Our target is an ArsR family transcriptional regulator from an unclassified Aquabacterium, with this sequence: MNVSASVAKIVGVLSCYLRQNPLASDTLVGIAQWWLKSDEVSLVDLAHALKQMEQAGVIEASNAADGQVRYRRTGLNAKVDEALDRFIADS

We start from this nanobody, numbered sequentially along its chain: EVQLQESGGGLVQAGGSLRLSCAASGSISSYDTLGWYRQAPGKQREVVAVIYSDGDTDYVDSVKGRFTISRDNAKNTVYLQMNSLKPEDTAVYYCNVATFRGGPHEEWGKGTLVTVSS

The predicted pose of the binder on its target:
Amino acid sequence: MNVSASVAKIVGVLSCYLRQNPLASDTLVGIAQWWLKSDEVSLVDLAHALKQMEQAGVIEASNAADGQVRYRRTGLNAKVDEALDRFIADS
Amino acid sequence: EVQLQESGGGLVQAGGSLRLSCAASGSISSYDTLGWYRQAPGKQREVVAVIYSDGDTDYVDSVKGRFTISRDNAKNTVYLQMNSLKPEDTAVYYCNVATFRGGPHEEWGKGTLVTVSS
């Protein structure tokens, strides 16, 4: 499906970003702006990509000190690294 | 712009301990993450430990149970307590602070060398 292909590309880009920036943490809008570096990405597709990555156990939502929800990788371990690498390969 | 300076590195025998300090020239309380990275000779720099703004910490697998990251906001200092050191922990250790307000902004220390002899 075209939506699934677009979401798979977003998952790949996010996964590559998290491999290069393992401490990165940002809001949905911040991810669109800074991780994807695109003002044209569909926020609906990004939300689906984040949900897919949460369901896979590689991204988690957290509450920042400013009260906003931020997303970050779930751990700094090899299991998360491997899952991110598989997303990159499949994208 | 905060400047970071690491200290506490040196030569230590396997099984020993070291405590690294990272002194900041200004407040660290407003950063979203505080962390330690390391770079071994001939290898890419890797994350070692992080404190998130919500107070959670995390560690790379190879150091879990041996290393502890902590902070002292009054002294603008981040620490890495390294116990049960192994030769494979030999690296230059860098501290890092980052914020995401207005886009990602991070500052790096200059690094401190840790050598663990067998």

Every structure and binding effect here is a computed prediction, and nothing has been measured.

## Candidate 1: positions 98 and 100

We begin in the binder's CDR3 loop, with Ala98 to Gly and Phe100 to His. Ala98 has no lasting contact with the target, while Phe100 lies against the target's Ala24, Ser25 and Asp26.

The modelled interaction gets much stronger, and this becomes the parent sequence on which we build. Gly98 makes no lasting contact either, and His100 only grazes target Asp26 and Trp34. But the binder repositions: its Thr33 and Ser53 hydrogen-bond to the target backbone at Leu23 and Ala65, respectively, and its Asp32 meets target Arg70. That new fit may explain the gain, though we cannot credit either mutation alone.

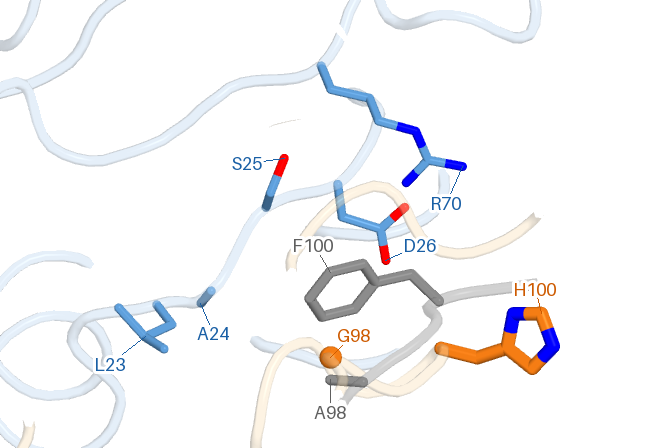
Phe100 to His and Ala98 to Gly near target Leu23 through Asp26 and Arg70, with old side chains gray, new ones orange and target residues blue. Throughout, dashed lines are the polar contacts of just the one model drawn; the text counts only contacts that most of the models share.

## Candidate 2: position 53

Next comes Ser53 to Ala in CDR2. The serine rests against target Ala65 and hydrogen-bonds to its backbone.

This weakens the modelled interaction, so we keep serine. Alanine hardly reaches Ala65, and the missing hydroxyl group, with its hydrogen bond, is the likely cost.

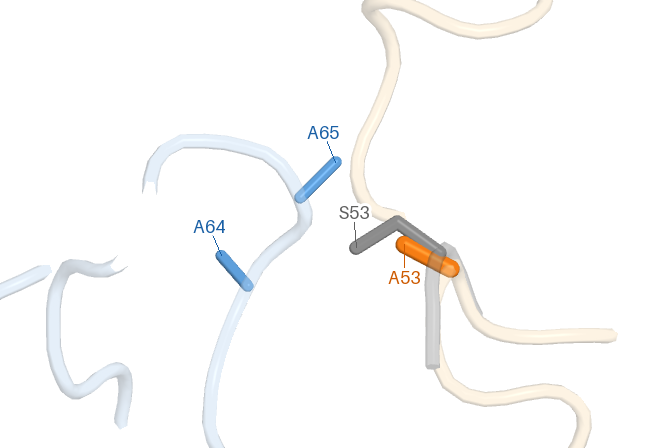
Ser53 to Ala beside target Ala64 and Ala65.

## Candidate 3: positions 52 and 102

Now take Tyr52 to Leu with Gly102 to Thr. Tyr52 leans on target Arg72, and Gly102 shares a backbone hydrogen bond with target Ala24.

The modelled interaction gets much weaker, and the parent sequence stays. Leu52 still meets Arg72, but Thr102 has no stable partner. The binder shifts, losing contacts through its Asp32, Thr33 and Ser53. Perhaps leucine replaces a flat ring poorly against arginine, although either mutation could be responsible.

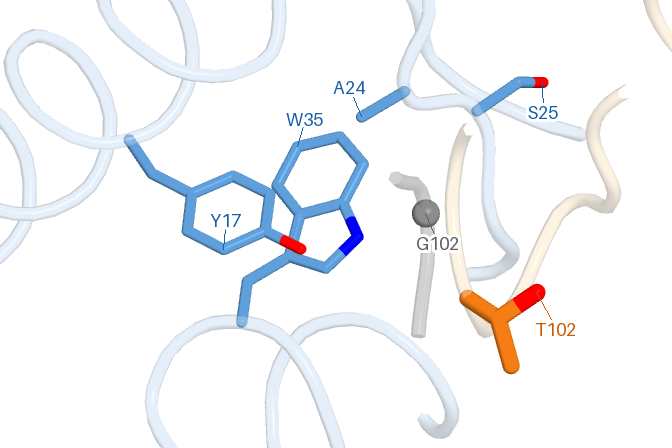
Gly102 to Thr near target Tyr17, Ala24, Ser25 and Trp35.

## Candidate 4: positions 100 and 102

Here we have His100 to Tyr and Gly102 to Tyr. His100 brushes target Asp26 and Trp34, and Gly102 has its backbone bond to target Ala24.

We get a weaker modelled interaction and keep neither. Tyr100 settles against target Asp26 and Arg70, while Tyr102 just reaches Trp34. The binder moves, and its Thr33 and Ser53 lose their hydrogen bonds, so the larger rings may favor a less productive position.

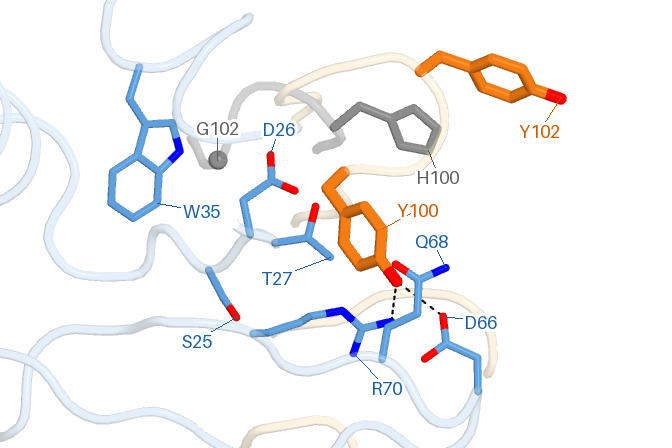
His100 to Tyr and Gly102 to Tyr among target residues including Asp26, Trp35 and Arg70.

## Candidate 5: positions 35 and 102

Consider Gly35 to Tyr in CDR1, with Gly102 to Asp. Gly35 lightly touches target Leu23, and Gly102 bonds to the backbone of target Ala24.

Together they leave the modelled interaction far weaker, and both are dropped. No reliable bound arrangement emerges, so we have no new contacts to read. Crowding by a large ring at position 35 is only a guess.

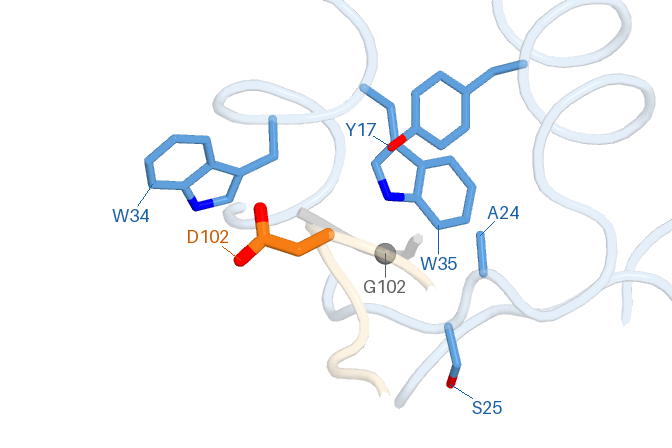
Gly102 to Asp, overlaid on the parent sequence's pose, near target Tyr17, Ala24, Ser25, Trp34 and Trp35.

## Candidate 6: positions 52 and 101

This candidate pairs Tyr52 to Gln with Arg101 to Lys. Tyr52 sits against target Arg72. Arg101 touches target Trp34 and hydrogen-bonds through its own backbone to target Tyr17.

The modelled interaction weakens sharply, so the parent sequence stands. Both new residues keep those partners, but binder Ser53 loses target Ala65, and binder Val47 loses target Leu23. Both replacements of Tyr52 have now fared badly, suggesting that its ring matters, though neither was tested alone.

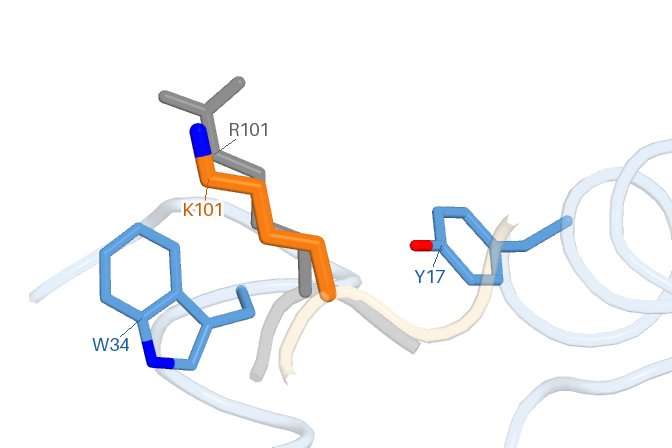
Arg101 to Lys with target Tyr17 and Trp34.

## Candidate 7: positions 32 and 100

We turn to Asp32 to Met and His100 to Arg. Asp32, in CDR1, hydrogen-bonds to target Ser25 and touches target Arg70. His100 skims target Asp26 and Trp34.

The result is a much weaker modelled interaction, and we discard the pair. Arg100 forms a salt bridge with Asp26 and rests on Trp34, but sits near the positive Arg70. Met32 finds no lasting contact. Charge repulsion, the lost aspartate, or both may outweigh the new bridge.

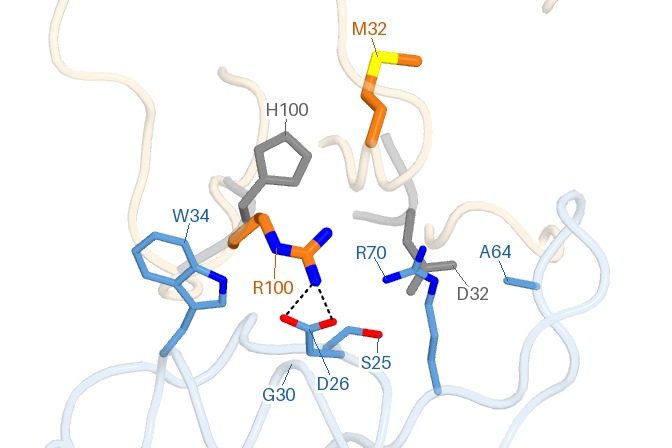
His100 to Arg and Asp32 to Met near target Ser25, Asp26, Trp34 and Arg70.

## Candidate 8: position 102

Now we try Gly102 to Arg, replacing the glycine whose backbone bonds to target Ala24.

The modelled interaction gets stronger, and Arg102 joins the parent sequence. The arginine itself has no steady partner. The binder shifts, and its Asp32 gains a salt bridge to target Arg72 and a hydrogen bond to target Ser62, while its Ser53 releases target Ala65. The benefit therefore seems indirect, and the glycine's backbone bond appears dispensable.

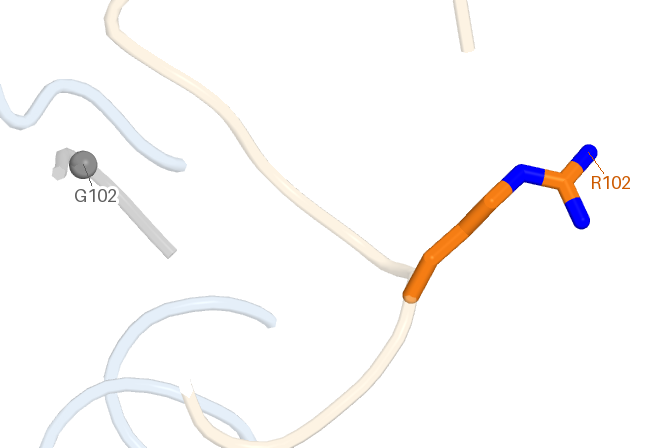
Gly102 to Arg, with the old binder overlaid on the new pose and no target residue close enough to draw.

## Candidate 9: positions 29 and 59

Our next mutations are Ser29 to Asn and Tyr59 to His. Ser29 has no stable target contact, and Tyr59 only brushes target Leu76.

Here the modelled interaction becomes much weaker, so neither stays. Asn29 remains uninvolved, and His59 still brushes Leu76. Binder Asp54 and Asp56 gain salt bridges to target Arg72, while binder Asp32 loses its bond to target Ser62. These contacts do not explain so large a drop.

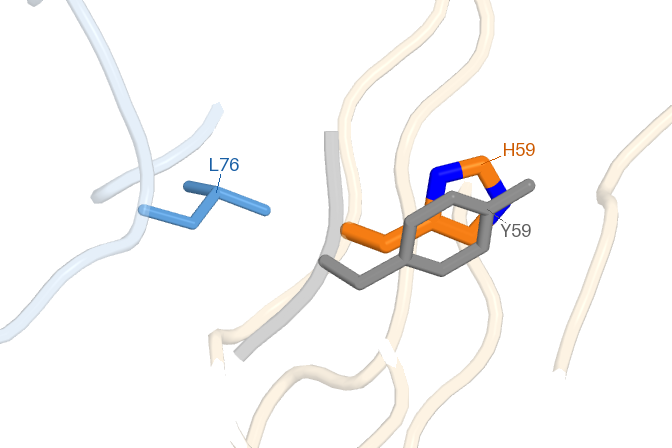
Tyr59 to His beside target Leu76.

## Candidate 10: positions 50 and 106

Take Val50 to Ile in CDR2 and Glu106 to Gly in CDR3. Val50 nestles against target Leu23 and Leu76, and Glu106 grazes target Asn21.

This pair greatly weakens the modelled interaction and is set aside. Ile50 keeps both leucines and adds target Pro22, while Gly106 has no lasting contact. Binder Asp32 loses target Ser62, Arg70 and Arg72. Extra bulk or a more flexible loop could be disturbing the fit.

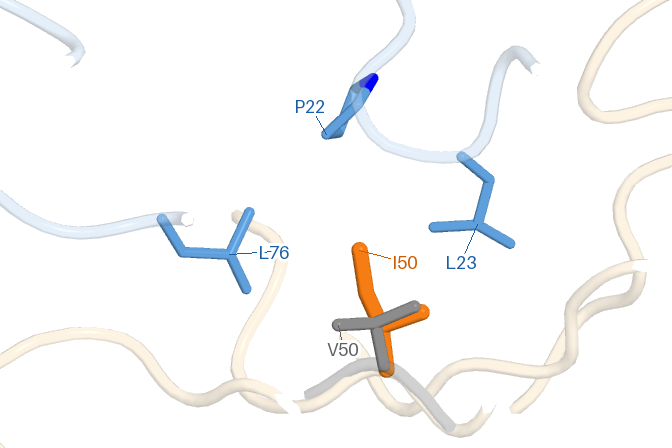
Val50 to Ile against target Pro22, Leu23 and Leu76.

## Candidate 11: positions 33 and 58

Now come Thr33 to Ser and Asp58 to Arg. Thr33 hydrogen-bonds to the backbone of target Leu23 and touches target Ser25. Asp58, in CDR2, bonds to the backbone of target Leu76.

We see a stronger modelled interaction, and both mutations enter the parent sequence. Ser33 keeps the Leu23 bond. Arg58 reaches along the target, forming a salt bridge with Glu60, bonding to the Thr74 backbone and lying against Gly75 and Leu76. Binder Ser53 also regains target Ala65. The long, positive side chain plausibly helps despite target Arg72 nearby, but the serine may contribute too.

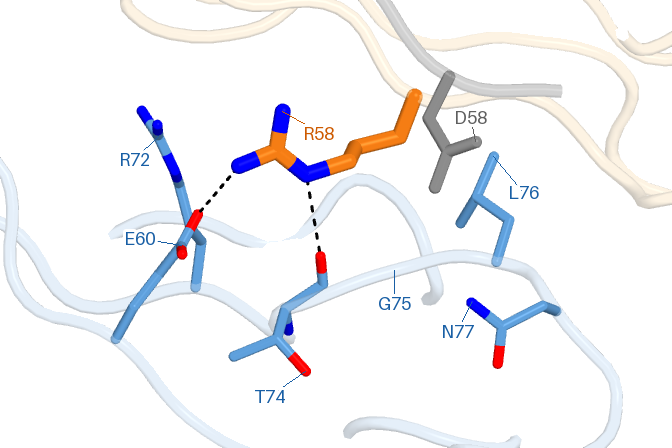
Asp58 to Arg with target Glu60, Arg72 and Thr74 through Asn77.

## Candidate 12: positions 32 and 56

Here the mutations are Asp32 to Glu and Asp56 to Pro. Asp32 bonds to target Ser25 and touches target Arg70. Asp56 forms a salt bridge with target Arg72, near the target's negative Glu60.

The modelled interaction is far weaker, so both aspartates stay. Glu32 pairs with Arg70 but gives up Ser25, and Pro56 scarcely reaches Arg72. The longer acid may fit poorly, or proline may distort CDR2, where Ser53 loses its hold on target Ala65.

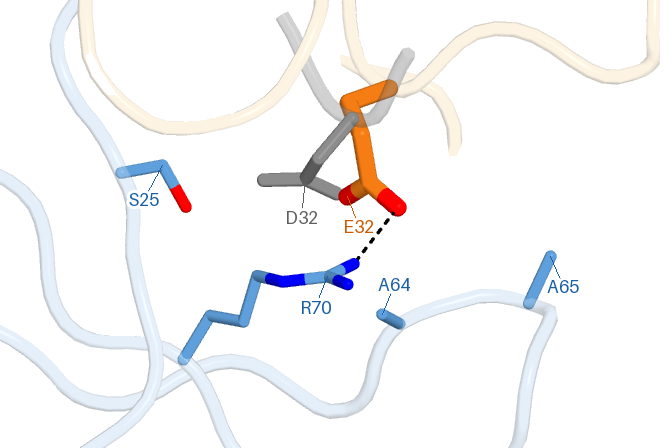
Asp32 to Glu near target Ser25, Ala64, Ala65 and Arg70.

## Candidate 13: positions 54 and 58

Next we combine Asp54 to Tyr with Arg58 to Lys. Asp54 has a salt bridge to target Arg72, and Arg58 has one to target Glu60, alongside its contacts with target Thr74 through Leu76.

The modelled interaction is essentially unchanged, and we keep the parent sequence. Lys58 preserves the Glu60 bridge and the Thr74 bond. Tyr54 trades its bridge for contact with target Asn63, Ala64 and Ala65. Both swaps may be tolerated, or their effects may cancel.

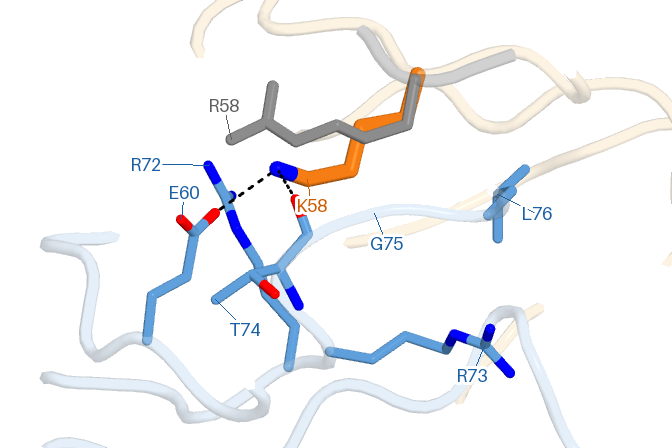
Arg58 to Lys with target Glu60 and Arg72 through Leu76.

## Candidate 14: positions 33 and 97

Consider Ser33 to Arg with Val97 to Ile. Ser33 bonds to the backbone of target Leu23, a residue that Val97 just brushes.

A much weaker modelled interaction follows, and neither is kept. Arg33 retains the bond and presses against Leu23, while Ile97 has no steady contact. Binder Asp32 loses target Ser25 as it gains a salt bridge to target Arg70, and binder Tyr37 loses target Pro22. The added bulk may be displacing neighbors.

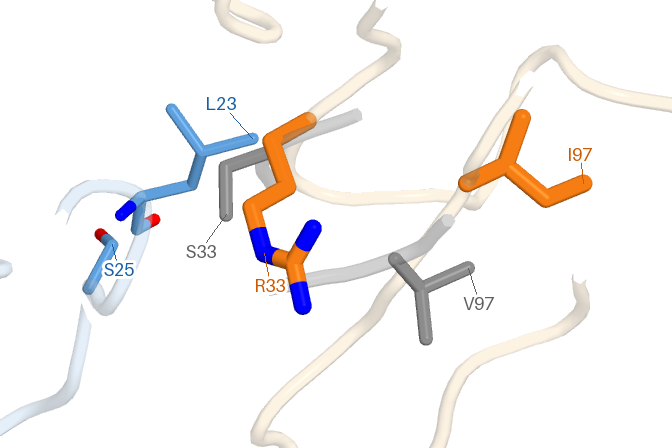
Ser33 to Arg and Val97 to Ile near target Leu23 and Ser25.

## Candidate 15: position 58

This time the only mutation is Arg58 to Leu. The arginine pairs with target Glu60, bonds to the target's Thr74 backbone and touches its Gly75 and Leu76.

The modelled interaction gets weaker, so arginine remains. Leucine lies along target Arg73 through Leu76, but its side chain can make neither a salt bridge nor a hydrogen bond. This suggests that those polar contacts add something that packing alone cannot.

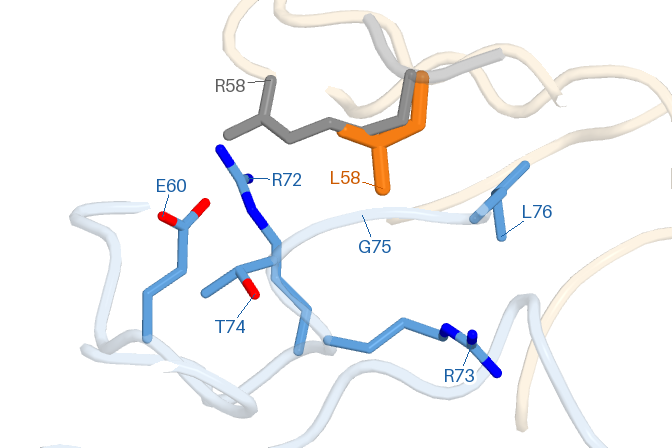
Arg58 to Leu beside target Glu60 and Arg72 through Leu76.

## Candidate 16: positions 33 and 58

Now we have Ser33 to Asn and Arg58 to Pro. Ser33 holds the backbone of target Leu23, while Arg58 engages target Glu60 and Thr74 through Leu76.

With these, the modelled interaction weakens greatly, and the parent sequence stands. Asn33 only grazes Leu23, and Pro58 keeps just Leu76. The binder shifts, and its Asp32 leaves target Ser25 and Arg70. Losing polar anchors at both positions probably accounts for the drop.

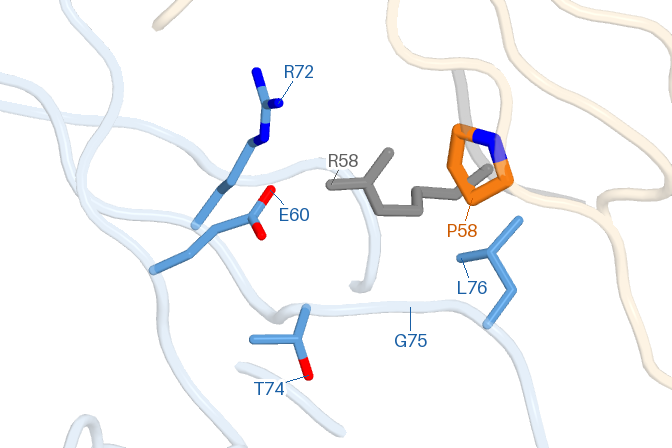
Arg58 to Pro near target Glu60, Arg72 and Thr74 through Leu76.

## Candidate 17: positions 52 and 101

Take Tyr52 to Lys with Arg101 to Gly. Tyr52 rests on target Ser25 and Arg72. Arg101 now forms a salt bridge with target Asp26 and lies against target Trp34, close to target Arg70.

The modelled interaction comes out far weaker, and we keep neither. The binder cannot be placed reliably, so any reason is tentative. Lysine might repel Arg72, and glycine removes the side chain that reached Asp26 and Trp34.

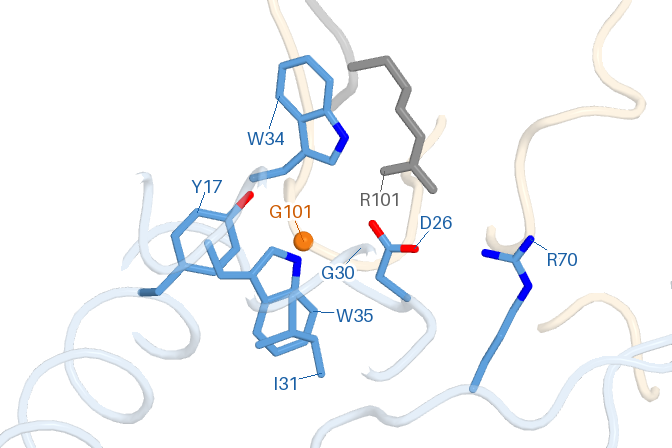
Arg101 to Gly, overlaid on the parent sequence's pose, near target Tyr17, Asp26, Trp34 and Arg70.

## Candidate 18: position 56

Here we try Asp56 to Asn. The aspartate forms a salt bridge with target Arg72 while sitting near target Glu60.

The modelled interaction holds about steady, and the parent sequence is retained. Asn56 makes only glancing contact with Arg72. Removing the charge may sacrifice attraction to Arg72 while relieving repulsion from Glu60, leaving little net change.

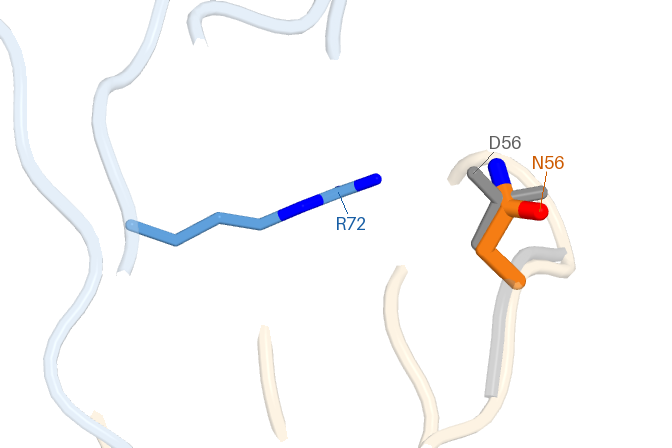
Asp56 to Asn beside target Arg72.

## What the predictions favor

Our best design is candidate 11, whose modelled interaction is much stronger than the starting nanobody's and whose interface is confidently predicted. It carries Thr33 to Ser, Asp58 to Arg, Ala98 to Gly, Phe100 to His and Gly102 to Arg.

Here is its sequence: EVQLQESGGGLVQAGGSLRLSCAASGSISSYDSLGWYRQAPGKQREVVAVIYSDGDTRYVDSVKGRFTISRDNAKNTVYLQMNSLKPEDTAVYYCNVGTHRRGPHEEWGKGTLVTVSS

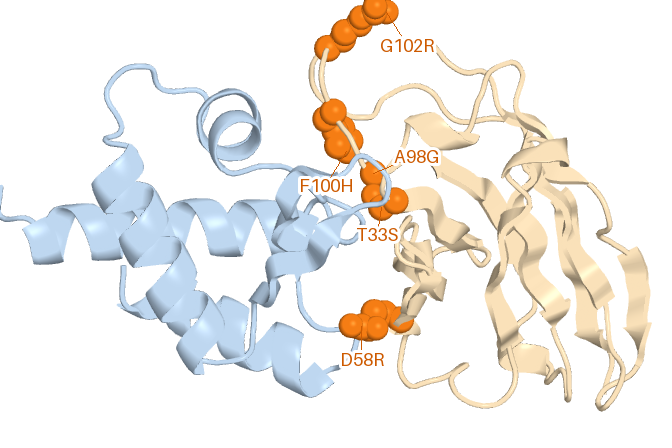
The whole final complex, with the target pale blue, the binder pale orange and side chains that differ from the start as orange spheres.

So what does this target want? The predictions favor a hydrophobic patch, binder Tyr37, Val47 and Val50, covering target Pro22, Leu23 and Leu76. Around it, they favor small hydroxyl side chains at binder positions 33 and 53, which bond to the target backbone, as binder Asp61 also does.

They also favor well-placed charges. Binder position 58 suits a long, positive side chain that reaches target Glu60, and binder Arg101 meets target Asp26 and Trp34. Target Arg72 is met by binder Tyr52, Asp54 and Asp56, though either acid appears replaceable. Aspartate at binder position 32 and the ring at 52 look worth keeping, on evidence from paired mutations. In CDR3, the Gly98 and His100 pair and Arg102 seem to help by changing how the binder sits.

Finally, the predictions argue against stripping the polar groups from binder positions 53 and 58. Less certainly, they discourage extra bulk facing target Leu23 and proline at binder positions 56 and 58. And a new salt bridge is no guarantee of a stronger modelled interaction when neighboring hydrogen bonds are lost along the way.